Designing a minibinder against a tetratricopeptide repeat-containing protein

The binder covers a mostly helical surface of a tetratricopeptide repeat-containing protein from Pseudomonadota, where methionines lie beside charged side chains, with loops on either flank.

Target sequence: METFELDDLTHEQIKAFCQLGDEHLEGGDFKAAIGQYNLAWELIPEPKNNWEAATWVLAAIGDACFQGGFFTSAKEALEYAMTCPDAVGNPFLHLRLGQALYEKEETDRAADELMRAYMAAGDEIFDNDDPKYFAFLKTRAVI

Starting binder sequence: MYKLLYDAIDATATVEFLDGSEEVLSSKNGIYLYEEEVSDDETIYYFAVKDDSGIYHYIRFKASSSSDENSVVRIRLEDGNGNVKEFELK

Computed backbone of the complex, before any changes:
Amino acid sequence: METFELDDLTHEQIKAFCQLGDEHLEGGDFKAAIGQYNLAWELIPEPKNNWEAATWVLAAIGDACFQGGFFTSAKEALEYAMTCPDAVGNPFLHLRLGQALYEKEETDRAADELMRAYMAAGDEIFDNDDPKYFAFLKTRAVI
Amino acid sequence: MYKLLYDAIDATATVEFLDGSEEVLSSKNGIYLYEEEVSDDETIYYFAVKDDSGIYHYIRFKASSSSDENSVVRIRLEDGNGNVKEFELK
């Protein structure tokens, strides 16, 4: 199976925008964080879902959108991430997608995604977020 | 970390143990298999099986190189289309 690799300059530019995004996220400026991550996203060549960088940029976008309360955007970014390398099975991606789906009232899909996160990382992955998400999963699973 | 090995809606898993016995898990609503490598000699396999009411049941099996008769040696999954995936363990 062929893998696609970014040239070094493009890769370093993507990392730089993501680092700026991370700084904004730590400061609680979710729109600014998303803006920097979108600049990183623009640098990824088409088709974007062939690249490992797409996965971690979309993970960052999805997380920032979720924290900022932009649940439709979080869901869309994380759904696209699932078509990218190494995304399916990643507990953080399943957690955030499940949480976004929950907030969007797509509760059957939310249970499926939260179960995937639980399977991959256990109950500790829920510890730093609102307890309602794990409480919801427990209504849909014997765990 | 846990590694996703299988994710299907309609499938039957046959879990074969070292003593020759088998356990069968099936779902038409979702079956997931994860792997956790605990040590060089021990791996745990986690199934999540969604029942007809939409409730997940969490079931785990151990594969151990220490010749435990309850050790899992093979997992075979067959989906509703007849596609087969097998894991030879150890």

All structures and binding outcomes here are computed predictions, with no affinity measurements behind them.

The 90-residue binder lays its strands across target M115 and M119, while its D7 and K50 form salt bridges with target R116 and D112, respectively. Each candidate edits the best design so far.

1. What does M1S/L4Q do? Prediction: affinity rises sharply. Binder position 1 has no steady contact either way, and Q4 gives up the leucine's packing on target V88 and G89. Elsewhere, binder Y32 gains target M119 while binder Y2 leaves target A120. These contacts do not readily explain the gain. Both edits carry forward.

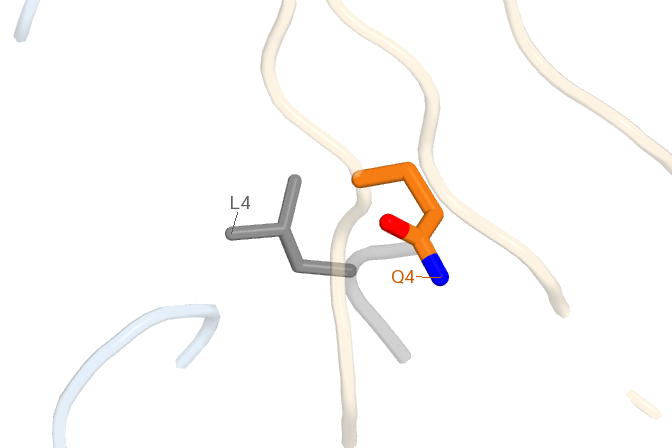
L4Q, with the old binder laid onto the new pose; in close-ups, old side chains are gray, new ones orange and any target residues blue. Only one of the repeated predictions is pictured each time, with dashes for its possible hydrogen bonds; a bond that most other predictions lack is treated as absent in the text.

2. How does L33H/Y46F fare? Prediction: affinity falls. Binder L33 and Y46 only graze target M119; F46 still does, but H33 has no steady contact. Such marginal differences leave the cause unclear.

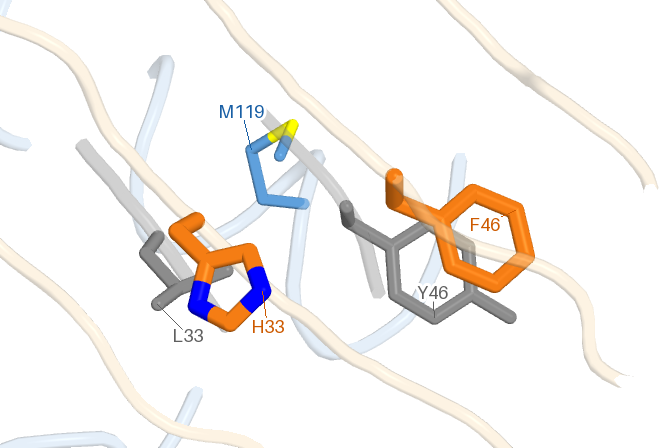
Y46F and L33H with target M119.

3. What follows from Q4L/L25F/F47L? Prediction: the complex is strongly destabilized, and no reliable pose emerges. Of these strand residues, only binder F47 previously brushes the target, at M119, so the cause may lie in the binder's own packing.

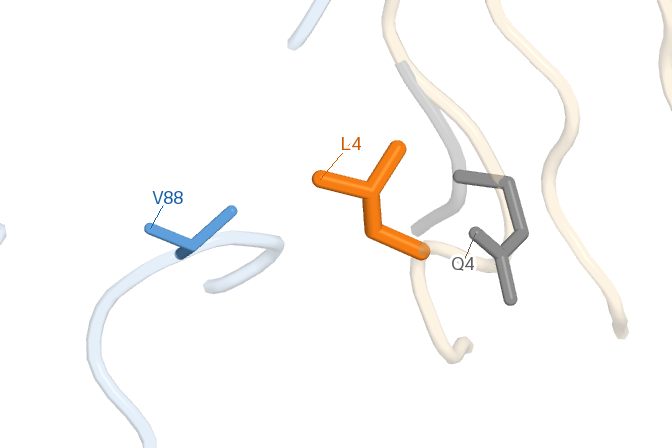
Q4L with target V88, the candidate laid onto the earlier pose.

4. Does L5I/L33K alter binding? Prediction: binding is greatly impaired. Binder I5 rests against target R116 as the leucine does, and position 33 still skims target M119. The contacts do not account for the loss.

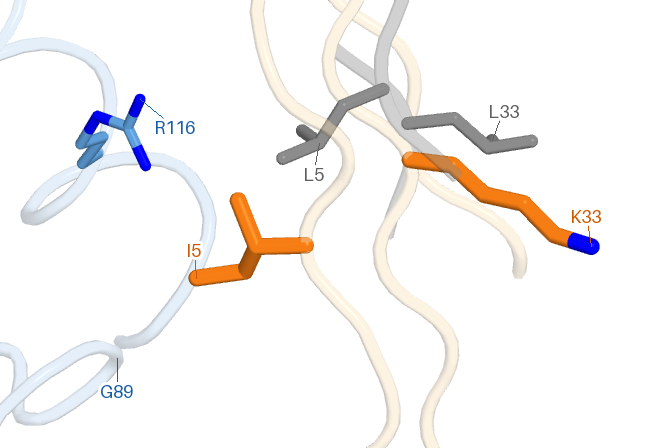
L5I and L33K with target G89 and R116, the old binder laid onto the new pose.

5. What about Y32Q/Y34M? Prediction: the pair destabilizes the complex. On the binder's fourth strand, Q32 keeps target R116 and M119, while M34 keeps target M119 and trades A120 for G89 and R116. Flexible chains may cover this patch less snugly than rings.

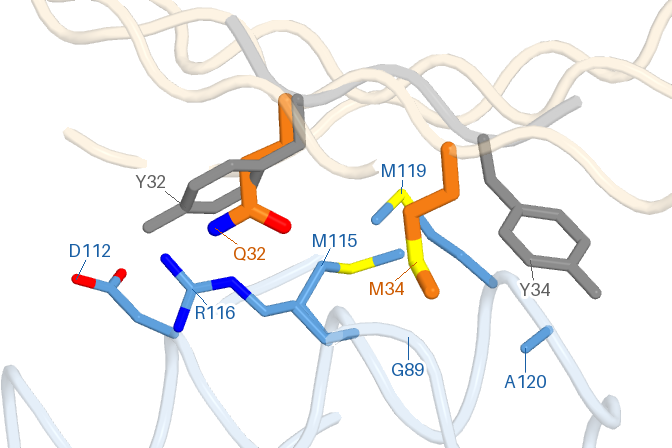
Y34M and Y32Q with target G89, R116, M119 and A120.

6. Where does Y34I/I55F lead? Prediction: affinity falls steeply. Beforehand, binder Y34 covers target M119 and A120, and binder I55 meets target R140 and A141; afterward, the pose is uncertain. Either the lost ring or the added bulk could spoil the fit.

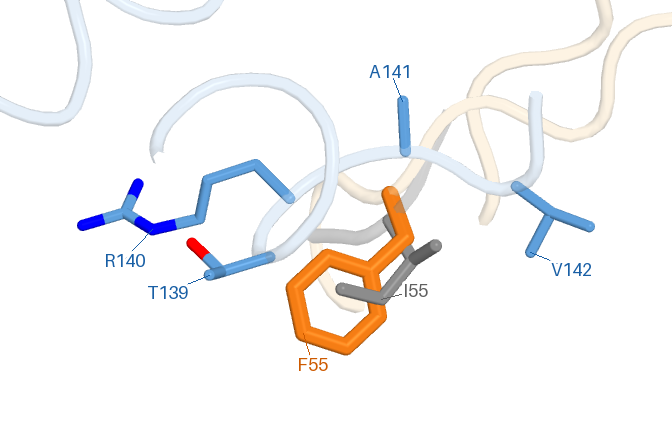
I55F with target T139 through V142.

7. How does the complex respond to Y32E/F47L? Prediction: it is heavily destabilized and cannot be modelled with confidence. Binder Y32 normally lies on target R116 and M119, and binder F47 grazes that methionine. Glutamate might pair with arginine but plausibly suits methionine poorly; F47L could also contribute.

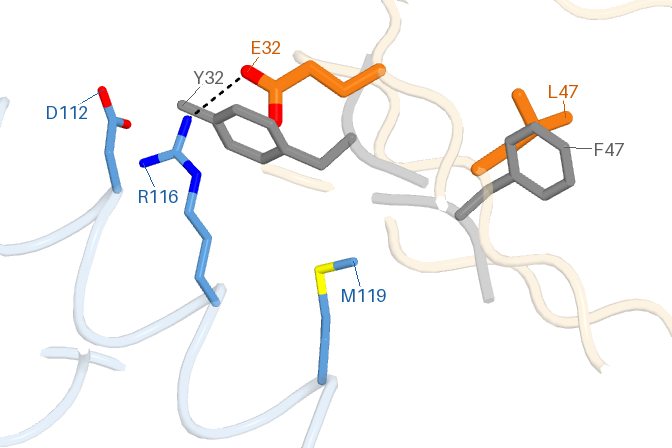
Y32E and F47L with target D112, R116 and M119.

8. What comes of A48N/G54Y/Y58L? Prediction: binding is severely impaired, with no dependable pose. In the best design so far, binder A48 sits against target M115 and M119, binder Y58 against target Y118, M119 and I143, and binder G54 just reaches target R140. A larger, polar residue at 48 or a missing ring at 58 may disrupt this nonpolar cluster.

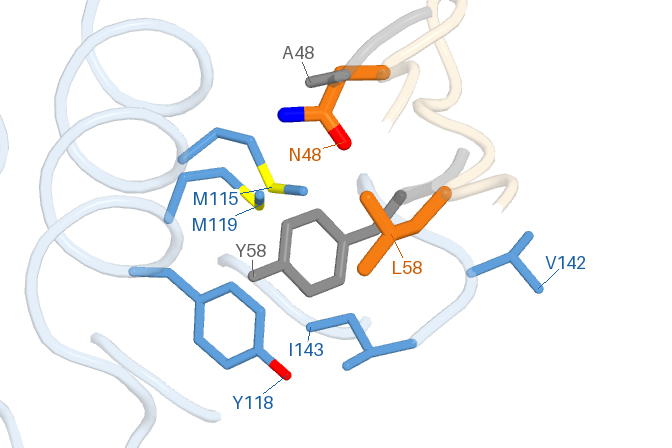
Y58L and A48N with target M115, Y118, M119 and I143.

9. What is the effect of I55V/Y56R? Prediction: affinity drops sharply, and the binder's placement is unresolved. Valine shortens the side chain that meets target R140 and A141. Binder Y56 hydrogen-bonds to target D112, packs against D112, M115 and A141, and pairs its backbone with target R140 and V142. Arginine offers a complementary charge but probably cannot replace the ring's packing.

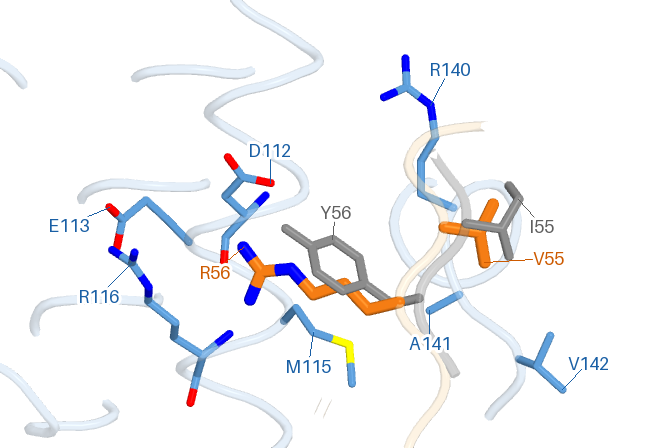
Y56R and I55V with target D112, M115, R140 and A141, the candidate laid onto the earlier pose.

10. And S1E/I55D/I75V? Prediction: these edits greatly destabilize the complex, leaving no trustworthy pose. Only binder I55 has steady contacts beforehand. Aspartate could attract target R140, yet may sacrifice nonpolar packing on that residue and A141.

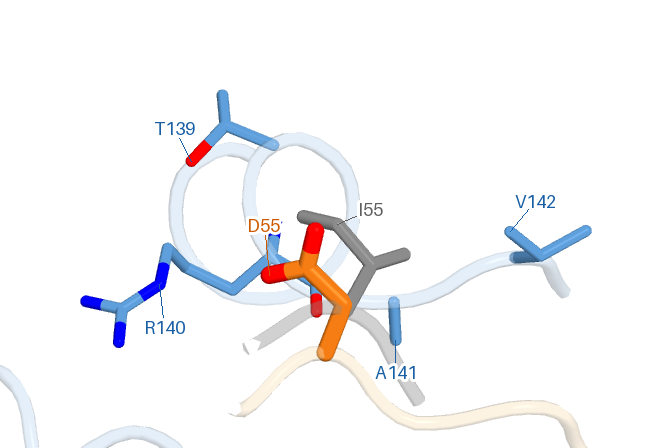
I55D with target T139 through V142.

11. How does Y32L/Y34R/Y56F compare? Prediction: binding is strongly impaired, and the pose is in doubt. Binder Y32 and Y34 no longer offer rings to target M119, binder R34 brings positive charge near target R116, and binder F56 lacks the hydroxyl for bonding to target D112. Any of these could matter.

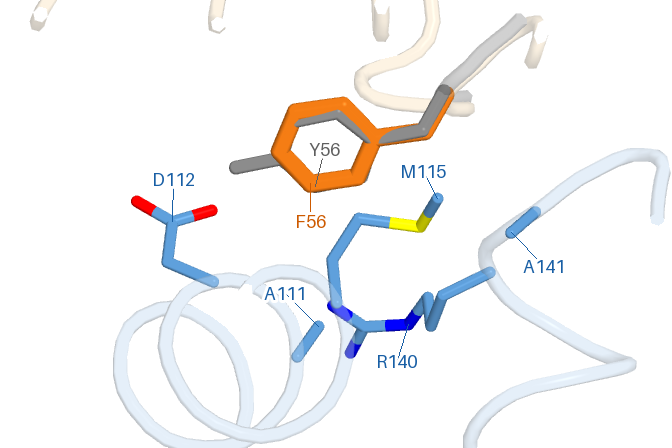
Y56F with target D112, M115, R140 and A141.

12. What happens with Y2N/Y32I/T43S? Prediction: affinity rises substantially. Binder I32 keeps target R116 and M119 and adds M115, while binder Y34 gains packing on target R116. Binder positions 2 and 43 have no steady contact before or after. Branched, nonpolar isoleucine plausibly fits the methionines better, though this candidate does not isolate it. All three edits carry forward.

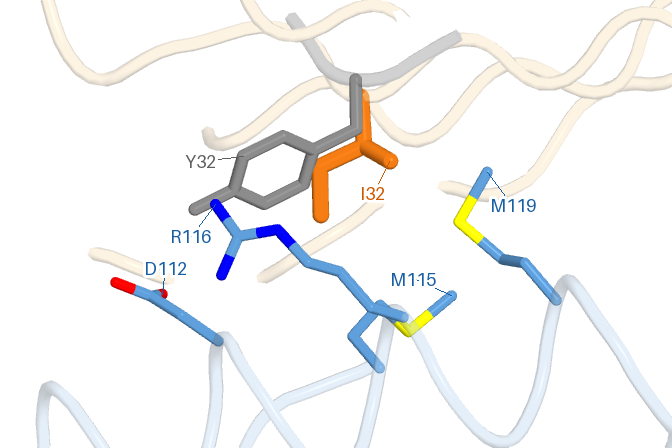
Y32I with target D112, M115, R116 and M119.

13. What does L5H/F47W/Y58F change? Prediction: the complex is markedly destabilized. The edited residues keep their partners, including target V88, G89 and R116 for binder H5. However, binder K3 loses its hydrogen bond to the target M119 backbone, and binder Y34 its packing on target R116, suggesting an indirect cost.

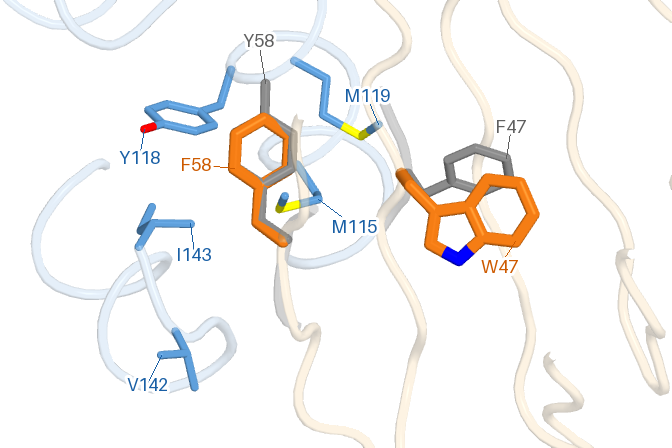
Y58F and F47W with target M115, Y118, M119 and I143.

14. Does V24T/I32L/E36D shift affinity? Prediction: it falls. Binder L32 retains the isoleucine's partners, and positions 24 and 36 remain without steady contact. Binder K3 loses its bond to target M119 and packing on A120, and binder L5 leaves target V88. Different branching may change how the sheet sits.

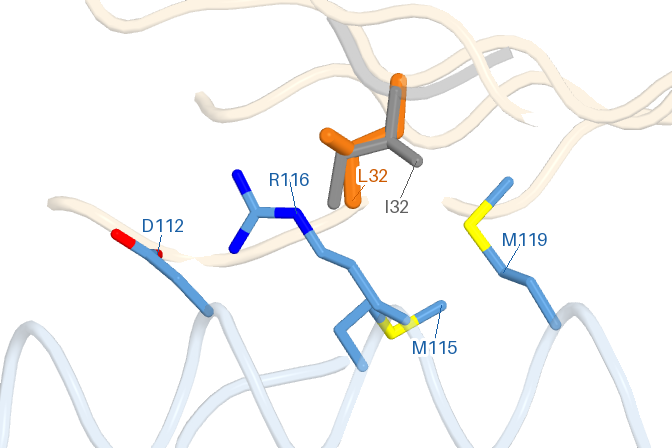
I32L with target D112, M115, R116 and M119.

15. How does Y34F/G54D fare? Prediction: affinity is essentially unchanged. Binder F34 keeps the packing on target G89, R116, M119 and A120 but loses the hydrogen bond to the R116 backbone; binder position 54 still grazes target R140. The ring seems to matter more than its hydroxyl. Neither edit is kept.

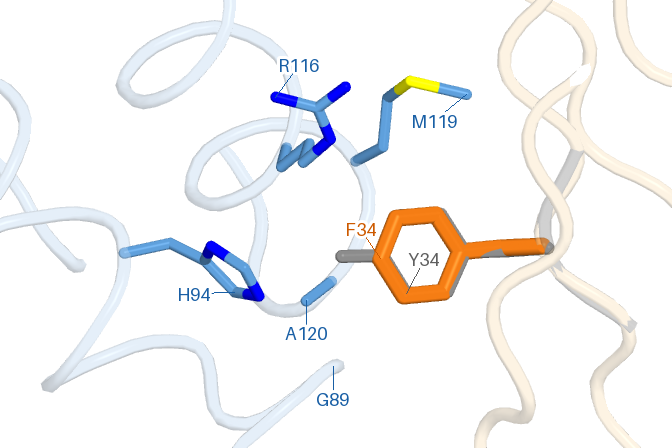
Y34F with target G89, R116, M119 and A120.

16. What results from I32Y/I55K/S65N? Prediction: binding is greatly impaired. Restoring binder Y32 forfeits target M115, consistent with isoleucine fitting better. Binder K55 adds target V142 but places positive charge beside target R140, another possible cost. Binder loop position 65 makes no lasting contact either way.

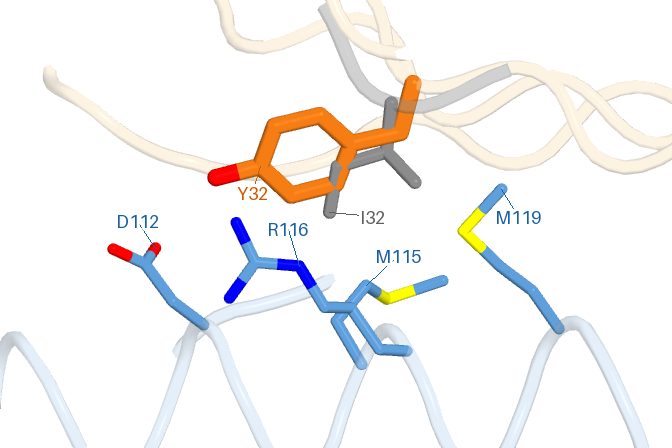
I32Y with target D112, M115, R116 and M119.

17. What about D7G/I32V/Y34L? Prediction: affinity falls a long way. Binder G7 cannot form the salt bridge to target R116, binder V32 misses target M115, and binder L34 retains only target M119. Binder K3 also loses its bond to that methionine's backbone. The smaller side chains probably leave the helix poorly covered.

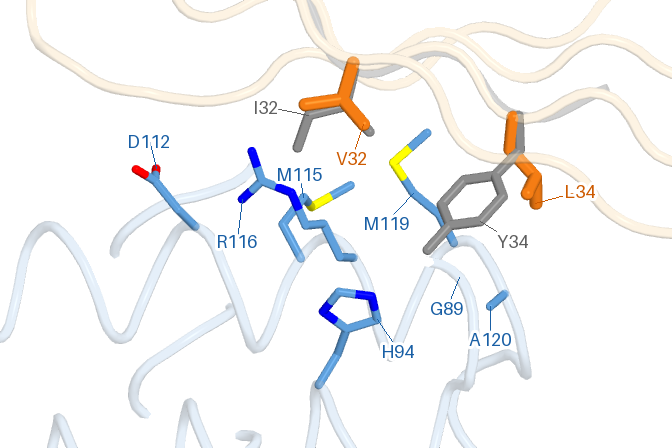
Y34L and I32V with target G89, M115, R116, M119 and A120.

18. What does K3E/V15L do? Prediction: it destabilizes the complex. Binder K3 hydrogen-bonds to the backbone of target M119 and A120, whereas E3 holds no steady contact, probably because glutamate cannot donate to backbone carbonyls. Binder Y34 also loses its hold on target R116. Binder position 15 stays off the interface.

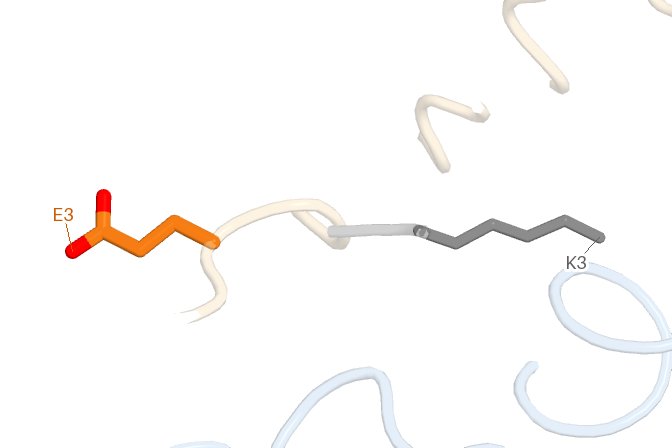
K3E, with the old binder laid onto the new pose.

The best design overall is candidate 12, which carries M1S/Y2N/L4Q/Y32I/T43S and is predicted to bind far better than the start.

Final binder sequence: SNKQLYDAIDATATVEFLDGSEEVLSSKNGIILYEEEVSDDESIYYFAVKDDSGIYHYIRFKASSSSDENSVVRIRLEDGNGNVKEFELK

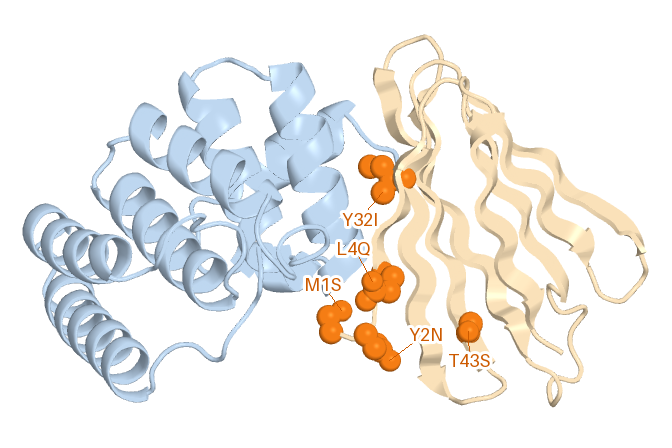
The final complex, target pale blue and binder pale orange, with side chains that differ from the start as orange spheres.

The predictions favor a binder that covers target M115 and M119 with closely fitting side chains: isoleucine at 32, an aromatic ring at 34, small alanine at 48, and tyrosines at 56 and 58. At the edges, they favor nonpolar binder L5 and I55, binder D7 and K50 opposite target R116 and D112, and binder K3 donating hydrogen bonds to the target backbone. Because edits come in groups, each preference is an inference. On that basis, the predictions argue against polar residues at binder 32 or 48, charge or extra bulk at 55, an acid at 3, and removing the rings at 34, 56 or 58.